Molecular recognition of RsfS by a helical minibinder

The binder covers a surface of the Bacteroidales ribosomal silencing factor RsfS where an exposed sheet meets short helices. Aromatic and aliphatic side chains line the middle, with acidic loops around the edge.

Target sequence: MTEEIKTLVNKVVETIQDKKGRGITVIDLSDIDGCITKAFVVCEGGSPSQVEAISDNIEEKMRVDLKEKPIKTAGLENCVWVAMDYVDIMVHIFVPETREHYDLEHLWSDAPSEVIPDVD

Starting binder, 70 residues: GETFAEKILEAISELLEAGPESPDEFDDAIRDVIGDVDEDFSDDVPDAIADYVFSKIYKSLKKRFKKAQQ

Predicted structure:
Amino acid sequence: MTEEIKTLVNKVVETIQDKKGRGITVIDLSDIDGCITKAFVVCEGGSPSQVEAISDNIEEKMRVDLKEKPIKTAGLENCVWVAMDYVDIMVHIFVPETREHYDLEHLWSDAPSEVIPDVD
Amino acid sequence: GETFAEKILEAISELLEAGPESPDEFDDAIRDVIGDVDEDFSDDVPDAIADYVFSKIYKSLKKRFKKAQQ
């Protein structure tokens, strides 16, 4: 993972933690041939309201601190699964039931990953 | 029950075991597998997620498992 990608990932992780997002998992896709992005950041909020708050905070902090805007944000209609595409990284924010149902991380179990401990 | 990811990986494993005859046949089969699994799960997901995110997942899986075919 390049320093540029680490900067994006670290900002997103910090921003998720600010809103008490949980289960943060970073998947390093940089060595996977043909992947459309370099990293996934996956996390959960306890409710659709918290998922929305996490996504709003990510949008704000990425824009203000790094001047980064997503090319697409999907799922804001009901906030059970929000995806934010920053080209070099993609962020996935789930409610717990939806995260368990899709188990999206499992699709890339052959890639290096890191679980970030929850913060209080 | 099986998760979305488990169904996808199981179906891809079966496809690779069957041995598609050409790169085009492999591409079509992967698209069909993902479409079939997506159909099973699509009622729980907004259209915007299905149209965008699954398209990205499909492209990534197609490229990863094309290498495994070699």

All structures here are models, and their effects on binding are computed, not measured. Each variant is compared with the baseline, the best design so far. Mutated residues belong to the binder, and the partners they touch belong to the target.

1. Phe41Tyr + Ile49Val + Arg64Lys. Phe41 touches His101 and Tyr102; Ile49 meets Ala74, Gly75 and Trp81; Arg64 contacts Ile32, Leu107, Trp108 and Asp110. The combination is predicted to be harmless, and the baseline stands. Some contacts lapse, but Tyr41 keeps its packing, Val49 still meets Trp81, and Lys64 retains the Asp110 salt bridge, which may suffice.

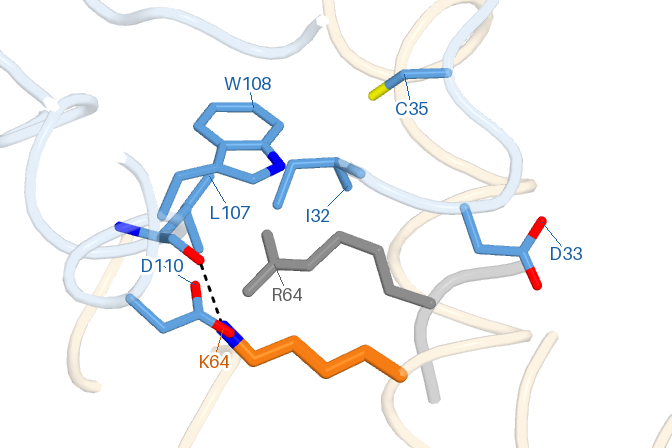
Arg64Lys near Leu107, Trp108 and Asp110, with the old side chain gray, the new one orange and target residues blue. Only one of the repeated predictions is pictured each time, with dashes for its possible hydrogen bonds; only those that persist from model to model count as bonds in the text.

2. Pro46Asp + Ile57Leu. Pro46 rests on Asn78, and Ile57 on Trp108. Predicted affinity holds level, so neither is kept. Leu57 adds Leu107, while Asp46 hydrogen-bonds to the Leu76–Asn78 backbone. Repulsion from nearby Glu77 may offset those bonds.

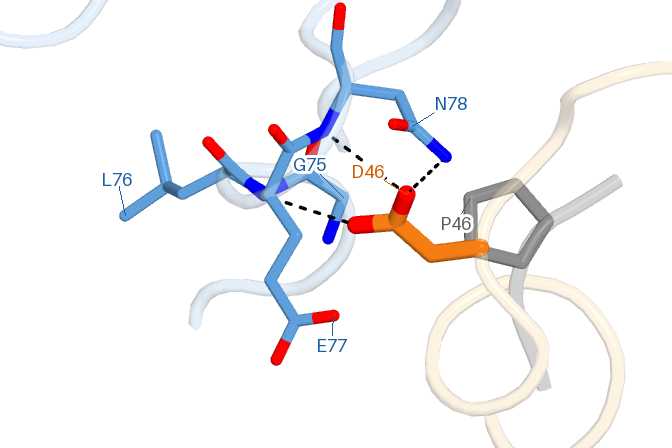
Pro46Asp beside the target's Gly75–Asn78 loop.

3. Ile49Leu + Tyr52Trp. Ile49 lies over Ala74, Gly75 and Trp81; Tyr52 touches Lys72 and hydrogen-bonds to Asp85. Computed binding is about the same, leaving the baseline in place. Leu49 loses Gly75, and Trp52 spreads onto Ala74, Ala83 and Met90, perhaps trading the hydrogen bond for comparable packing.

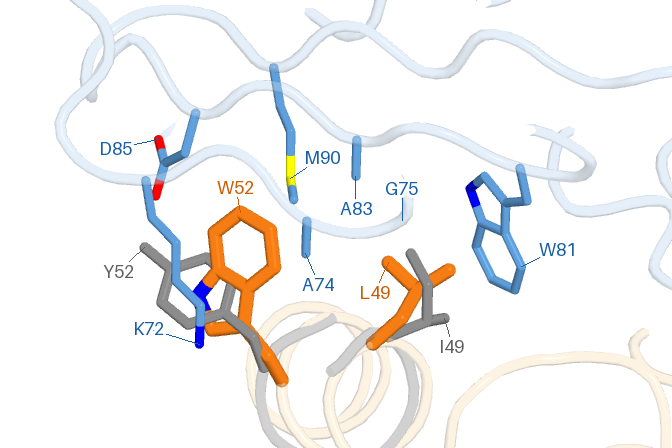
Tyr52Trp and Ile49Leu near Lys72, Trp81 and Asp85.

4. Ala5Leu + Pro46Asn. Ala5 forms a backbone hydrogen bond with Tyr102 and nestles against Asp103, His106 and Leu107; Pro46 touches Asn78. The predicted loss is large. No reliable pose emerges, though crowding at position 5, where the backbones meet, is a plausible cause.

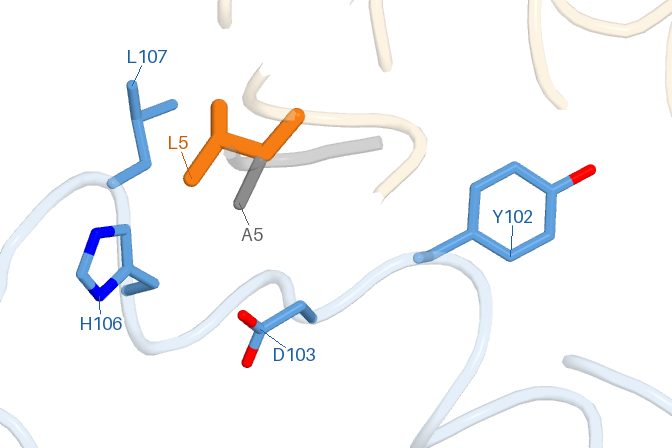
Ala5Leu among Tyr102, Asp103, His106 and Leu107.

5. Ala5His + Phe41Gln. Both original residues touch Tyr102, and Phe41 also covers His101. This variant is predicted to bind more weakly, and its placement is uncertain. Extra bulk at position 5 or the missing ring at 41 could be responsible.

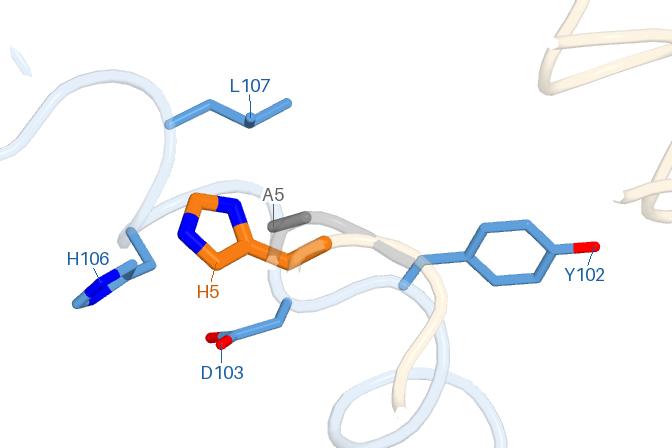
Ala5His near Tyr102, His106 and Leu107.

6. Asp38Phe. Asp38, in the binder's second helix, has no consistent partner. Predicted affinity rises sharply, making this the baseline. Phe38 has no steady partner either, so direct contacts do not explain the gain. Elsewhere, binder Ala48 reaches Ala74 and binder Ser60 bonds to the Gly34 backbone. Removing a negative charge near an acidic target, or altering the binder's own packing, might contribute.

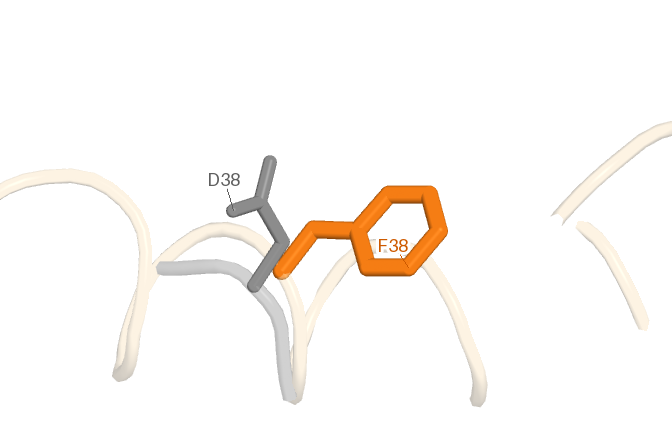
Asp38Phe, with no target residue close enough to draw.

7. Val53Met + Arg64Tyr. Val53 packs against Trp81; Arg64 bonds to the Leu107 backbone and pairs with Asp110. Computed binding goes down. Met53 extends to Met90 and His92, and Tyr64 touches Ile32, but an ordinary hydrogen bond replaces the Asp110 salt bridge. Lost charge pairing may outweigh the added packing.

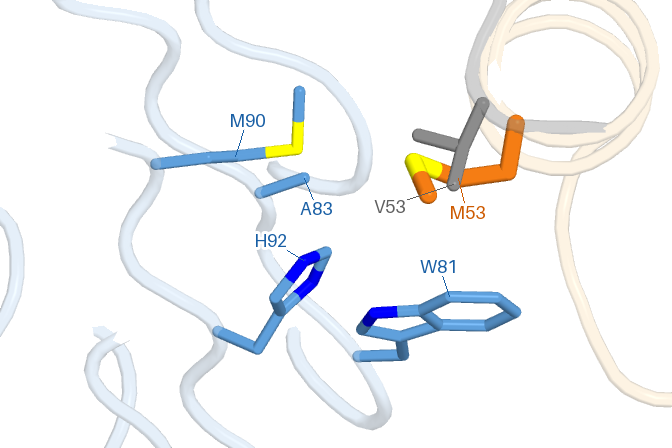
Val53Met over Trp81, Ala83, Met90 and His92.

8. Phe4Leu + Phe41Leu + Phe54Arg. These phenylalanines converge on Tyr102, with Phe54 also touching Trp81. The set is predicted to be very harmful, and the model finds no dependable pose. Removing the rings together while inserting a charge probably disrupts this hydrophobic cluster.

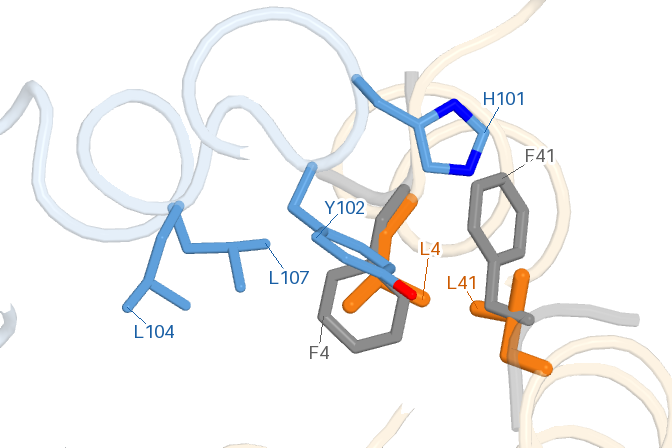
Phe4Leu and Phe41Leu near His101 and Tyr102.

9. Phe41Tyr + Asp44Arg. Phe41 lies against His101 and Tyr102, and Asp44 hydrogen-bonds to His101. There is no appreciable predicted change, and the pair is not retained. Tyr41 reproduces the phenylalanine's contacts. Arg44 packs on His101 and exchanges the hydrogen bond for a Glu97 salt bridge, apparently an even trade.

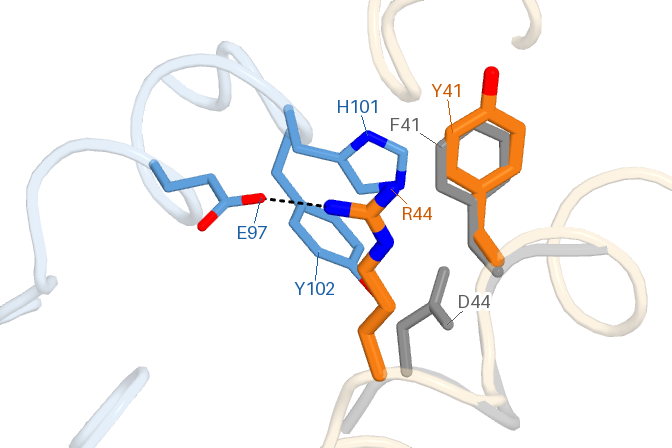
Phe41Tyr and Asp44Arg beside Glu97, His101 and Tyr102.

10. Phe41Gly + Phe54Gln. Phe41 covers His101 and Tyr102, while Phe54 spans Tyr102 and Trp81. Predicted affinity falls steeply. Neither replacement keeps a steady contact, and binder Asp44 releases His101. Glycine and glutamine presumably cannot supply the broad nonpolar faces that suit these target rings.

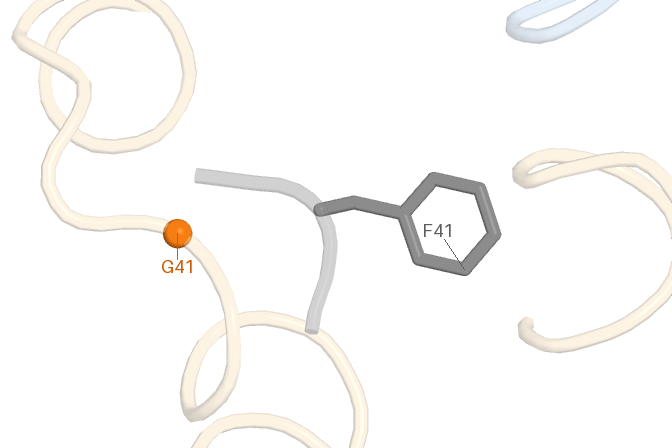
Phe41Gly, with the old binder overlaid on the new pose and no target residue close enough to draw.

11. Ser60Leu + Arg64Lys. Ser60 touches Ile36 and bonds to the Gly34 backbone; Arg64 engages Leu107 and Asp110. The pair is predicted to be helpful and joins the baseline. Leu60 settles among Leu29, Cys35, Phe40 and Trp108, while Lys64 preserves the polar links and touches Ile32. Filling that hydrophobic pocket is a likely benefit, although neither mutation is tested alone.

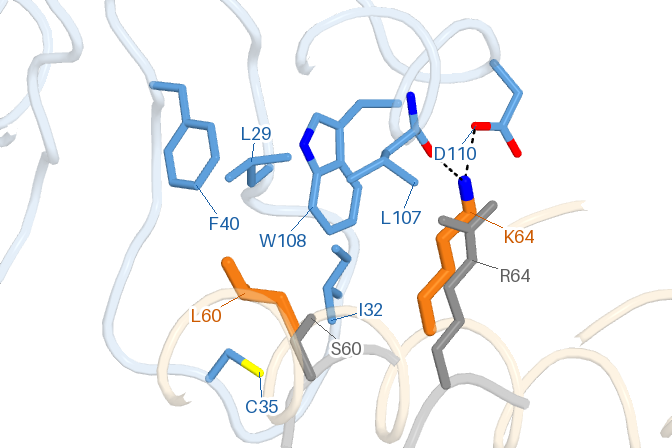
Ser60Leu and Arg64Lys near Leu29, Phe40, Trp108 and Asp110.

12. Phe4Met + Ala48Asp + Lys67Gln. Phe4 packs on Tyr102 and Leu104 and bonds to the His101 backbone; Ala48 touches Ala74; Lys67 pairs with Asp33. The variant is predicted to bind more tightly and becomes the baseline. Met4 loses only Leu104. Asp48 hydrogen-bonds to the Gly75 backbone, and Gln67 gives up the salt bridge for bonds to the Asp31 and Asp33 backbone. These edge contacts may help, but the credit cannot be divided.

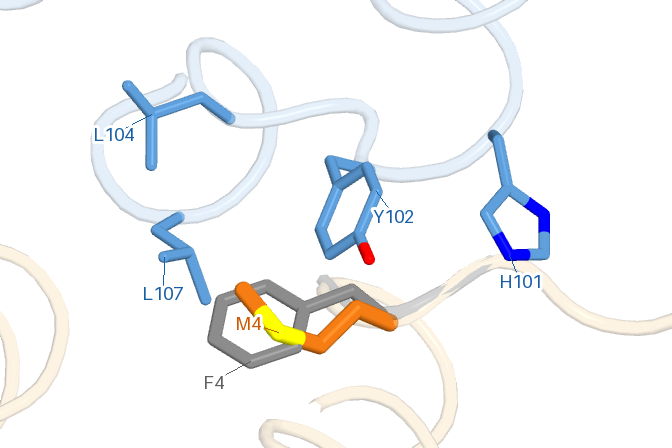
Phe4Met beside His101, Tyr102 and Leu104.

13. Pro46Lys + Asp48Trp. Pro46 touches Glu77 and Asn78; Asp48 meets Ala74 and bonds to Gly75. A large predicted loss follows. Lys46 finds no lasting partner despite the nearby glutamate, and Trp48 packs on Lys72 and Ala74 without the hydrogen bond. The hold on this target loop probably loosens.

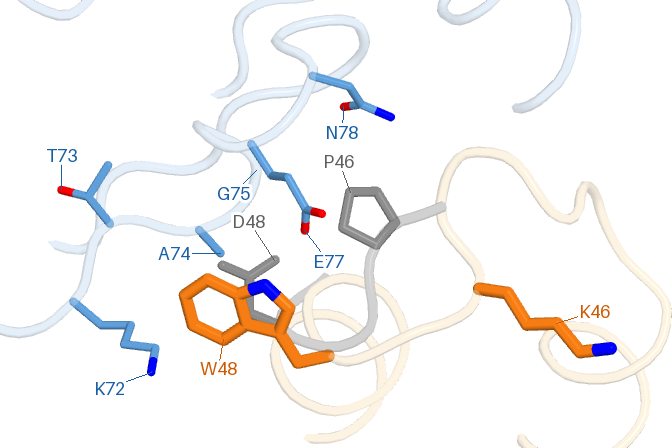
Asp48Trp and Pro46Lys near Lys72, Ala74, Gly75 and Glu77.

14. Ile49Tyr + Phe54Tyr + Ile57Phe. All three original residues touch Trp81, with Phe54 also on Tyr102 and Ile57 on Leu104 and Trp108. Computed binding goes down substantially. Phe57 gains Phe40, His92 and Leu107, but Tyr54 disengages, and both Tyr49 and binder Asp48 lose Gly75. The larger side chains may overfill the center.

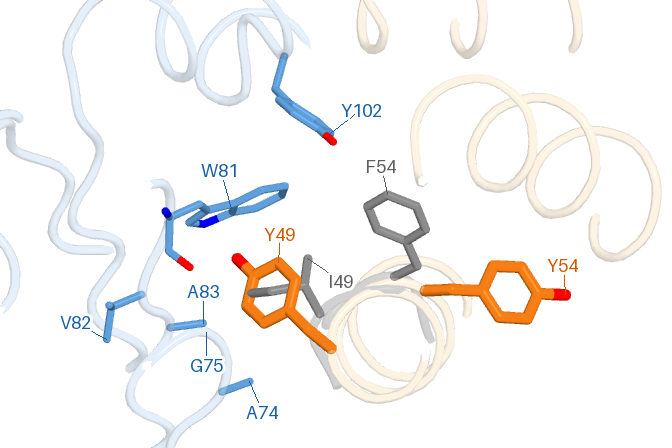
Ile49Tyr and Phe54Tyr around Ala74, Trp81 and Tyr102.

15. Ser42Arg. Ser42, in the second helix, has no regular contact with RsfS. The mutation is predicted to be neutral and is not adopted. Arg42 also stays unengaged, suggesting that added positive charge here offers little.

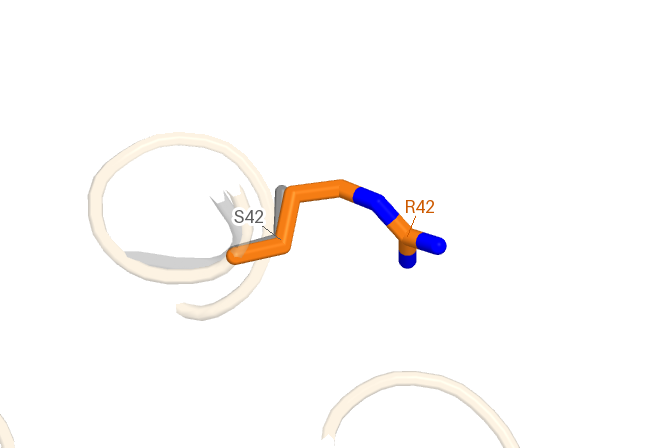
Ser42Arg, with no target residue near enough to show.

16. Ala5Phe + Asp44Glu. Ala5 sits against Asp103, His106 and Leu107, its backbone bonded to Tyr102; Asp44 bonds to His101. Predicted affinity falls a long way. Glu44 bonds to His101 and Tyr102, and Phe5 packs on Tyr102, Leu104 and Leu107, but the backbone bonds from binder positions 4 and 5 vanish. The ring probably pries the chains apart.

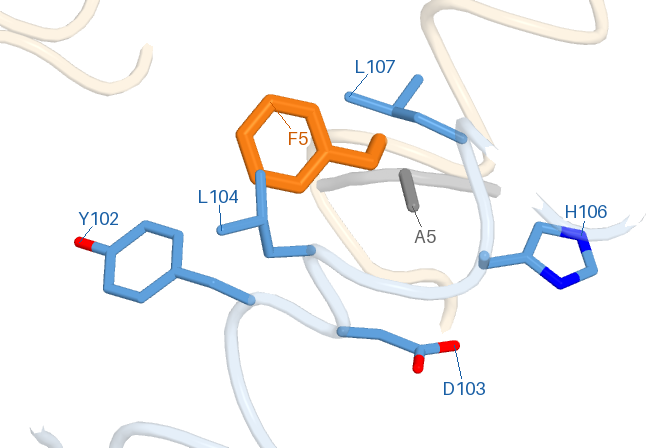
Ala5Phe near Tyr102, Leu104, His106 and Leu107.

17. Met4Tyr + Asp48Ala. Met4 contacts His101 and Tyr102, and Asp48 contacts Ala74 and Gly75. The pair is predicted to be strongly harmful. Tyr4 keeps those partners and adds Leu104, but Ala48 disengages, and hydrogen bonds from binder Thr3 and Asp44 disappear. Earlier baselines also carry Ala48, so tyrosine may well share the blame.

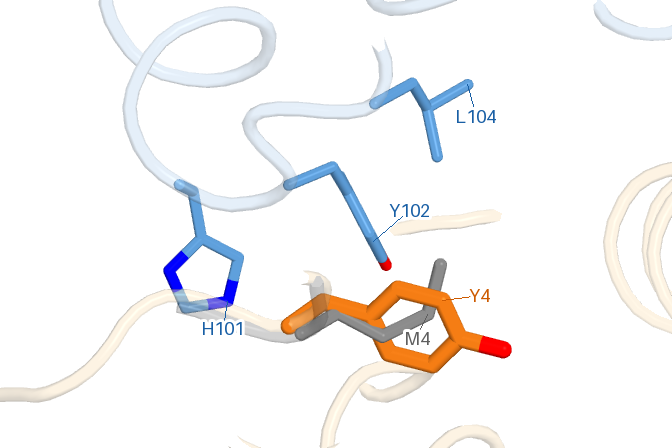
Met4Tyr beside His101, Tyr102 and Leu104.

The best design is variant 12, carrying Phe4Met + Asp38Phe + Ala48Asp + Ser60Leu + Arg64Lys + Lys67Gln. It has a confidently modelled interface and is predicted to bind far more tightly than the start.

Final binder: GETMAEKILEAISELLEAGPESPDEFDDAIRDVIGDVFEDFSDDVPDDIADYVFSKIYKLLKKKFKQAQQ

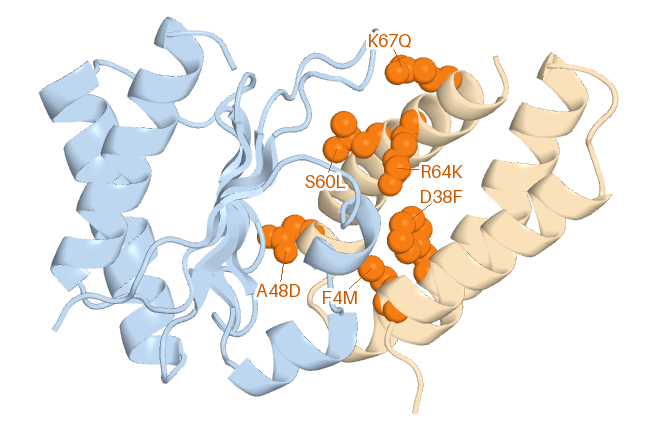
The final complex, with the target pale blue, the binder pale orange and side chains that differ from the start as orange spheres.

The predictions favor a closely fitted hydrophobic center over target Trp81, Tyr102, Leu107 and Trp108. On the binder, this means phenylalanine or tyrosine at 41, phenylalanine at 54, moderate aliphatic side chains at 49, 53 and 57, and leucine at 60. Methionine at 4 and a small alanine at 5 accommodate backbone pairing with target His101 and Tyr102.

Around the edge, they favor binder Asp48 and Gln67 bonding to target loop backbones, and a positive charge at 64 facing target Asp110. Phenylalanine is preferred to aspartate at 38, for reasons the contacts leave open.

Designs fare worse in the models when they enlarge position 5, remove the ring at 41, make 54 more polar, crowd target Trp81 or surrender the bond from Asp48. Because those changes all come with other mutations, their individual costs remain inferences.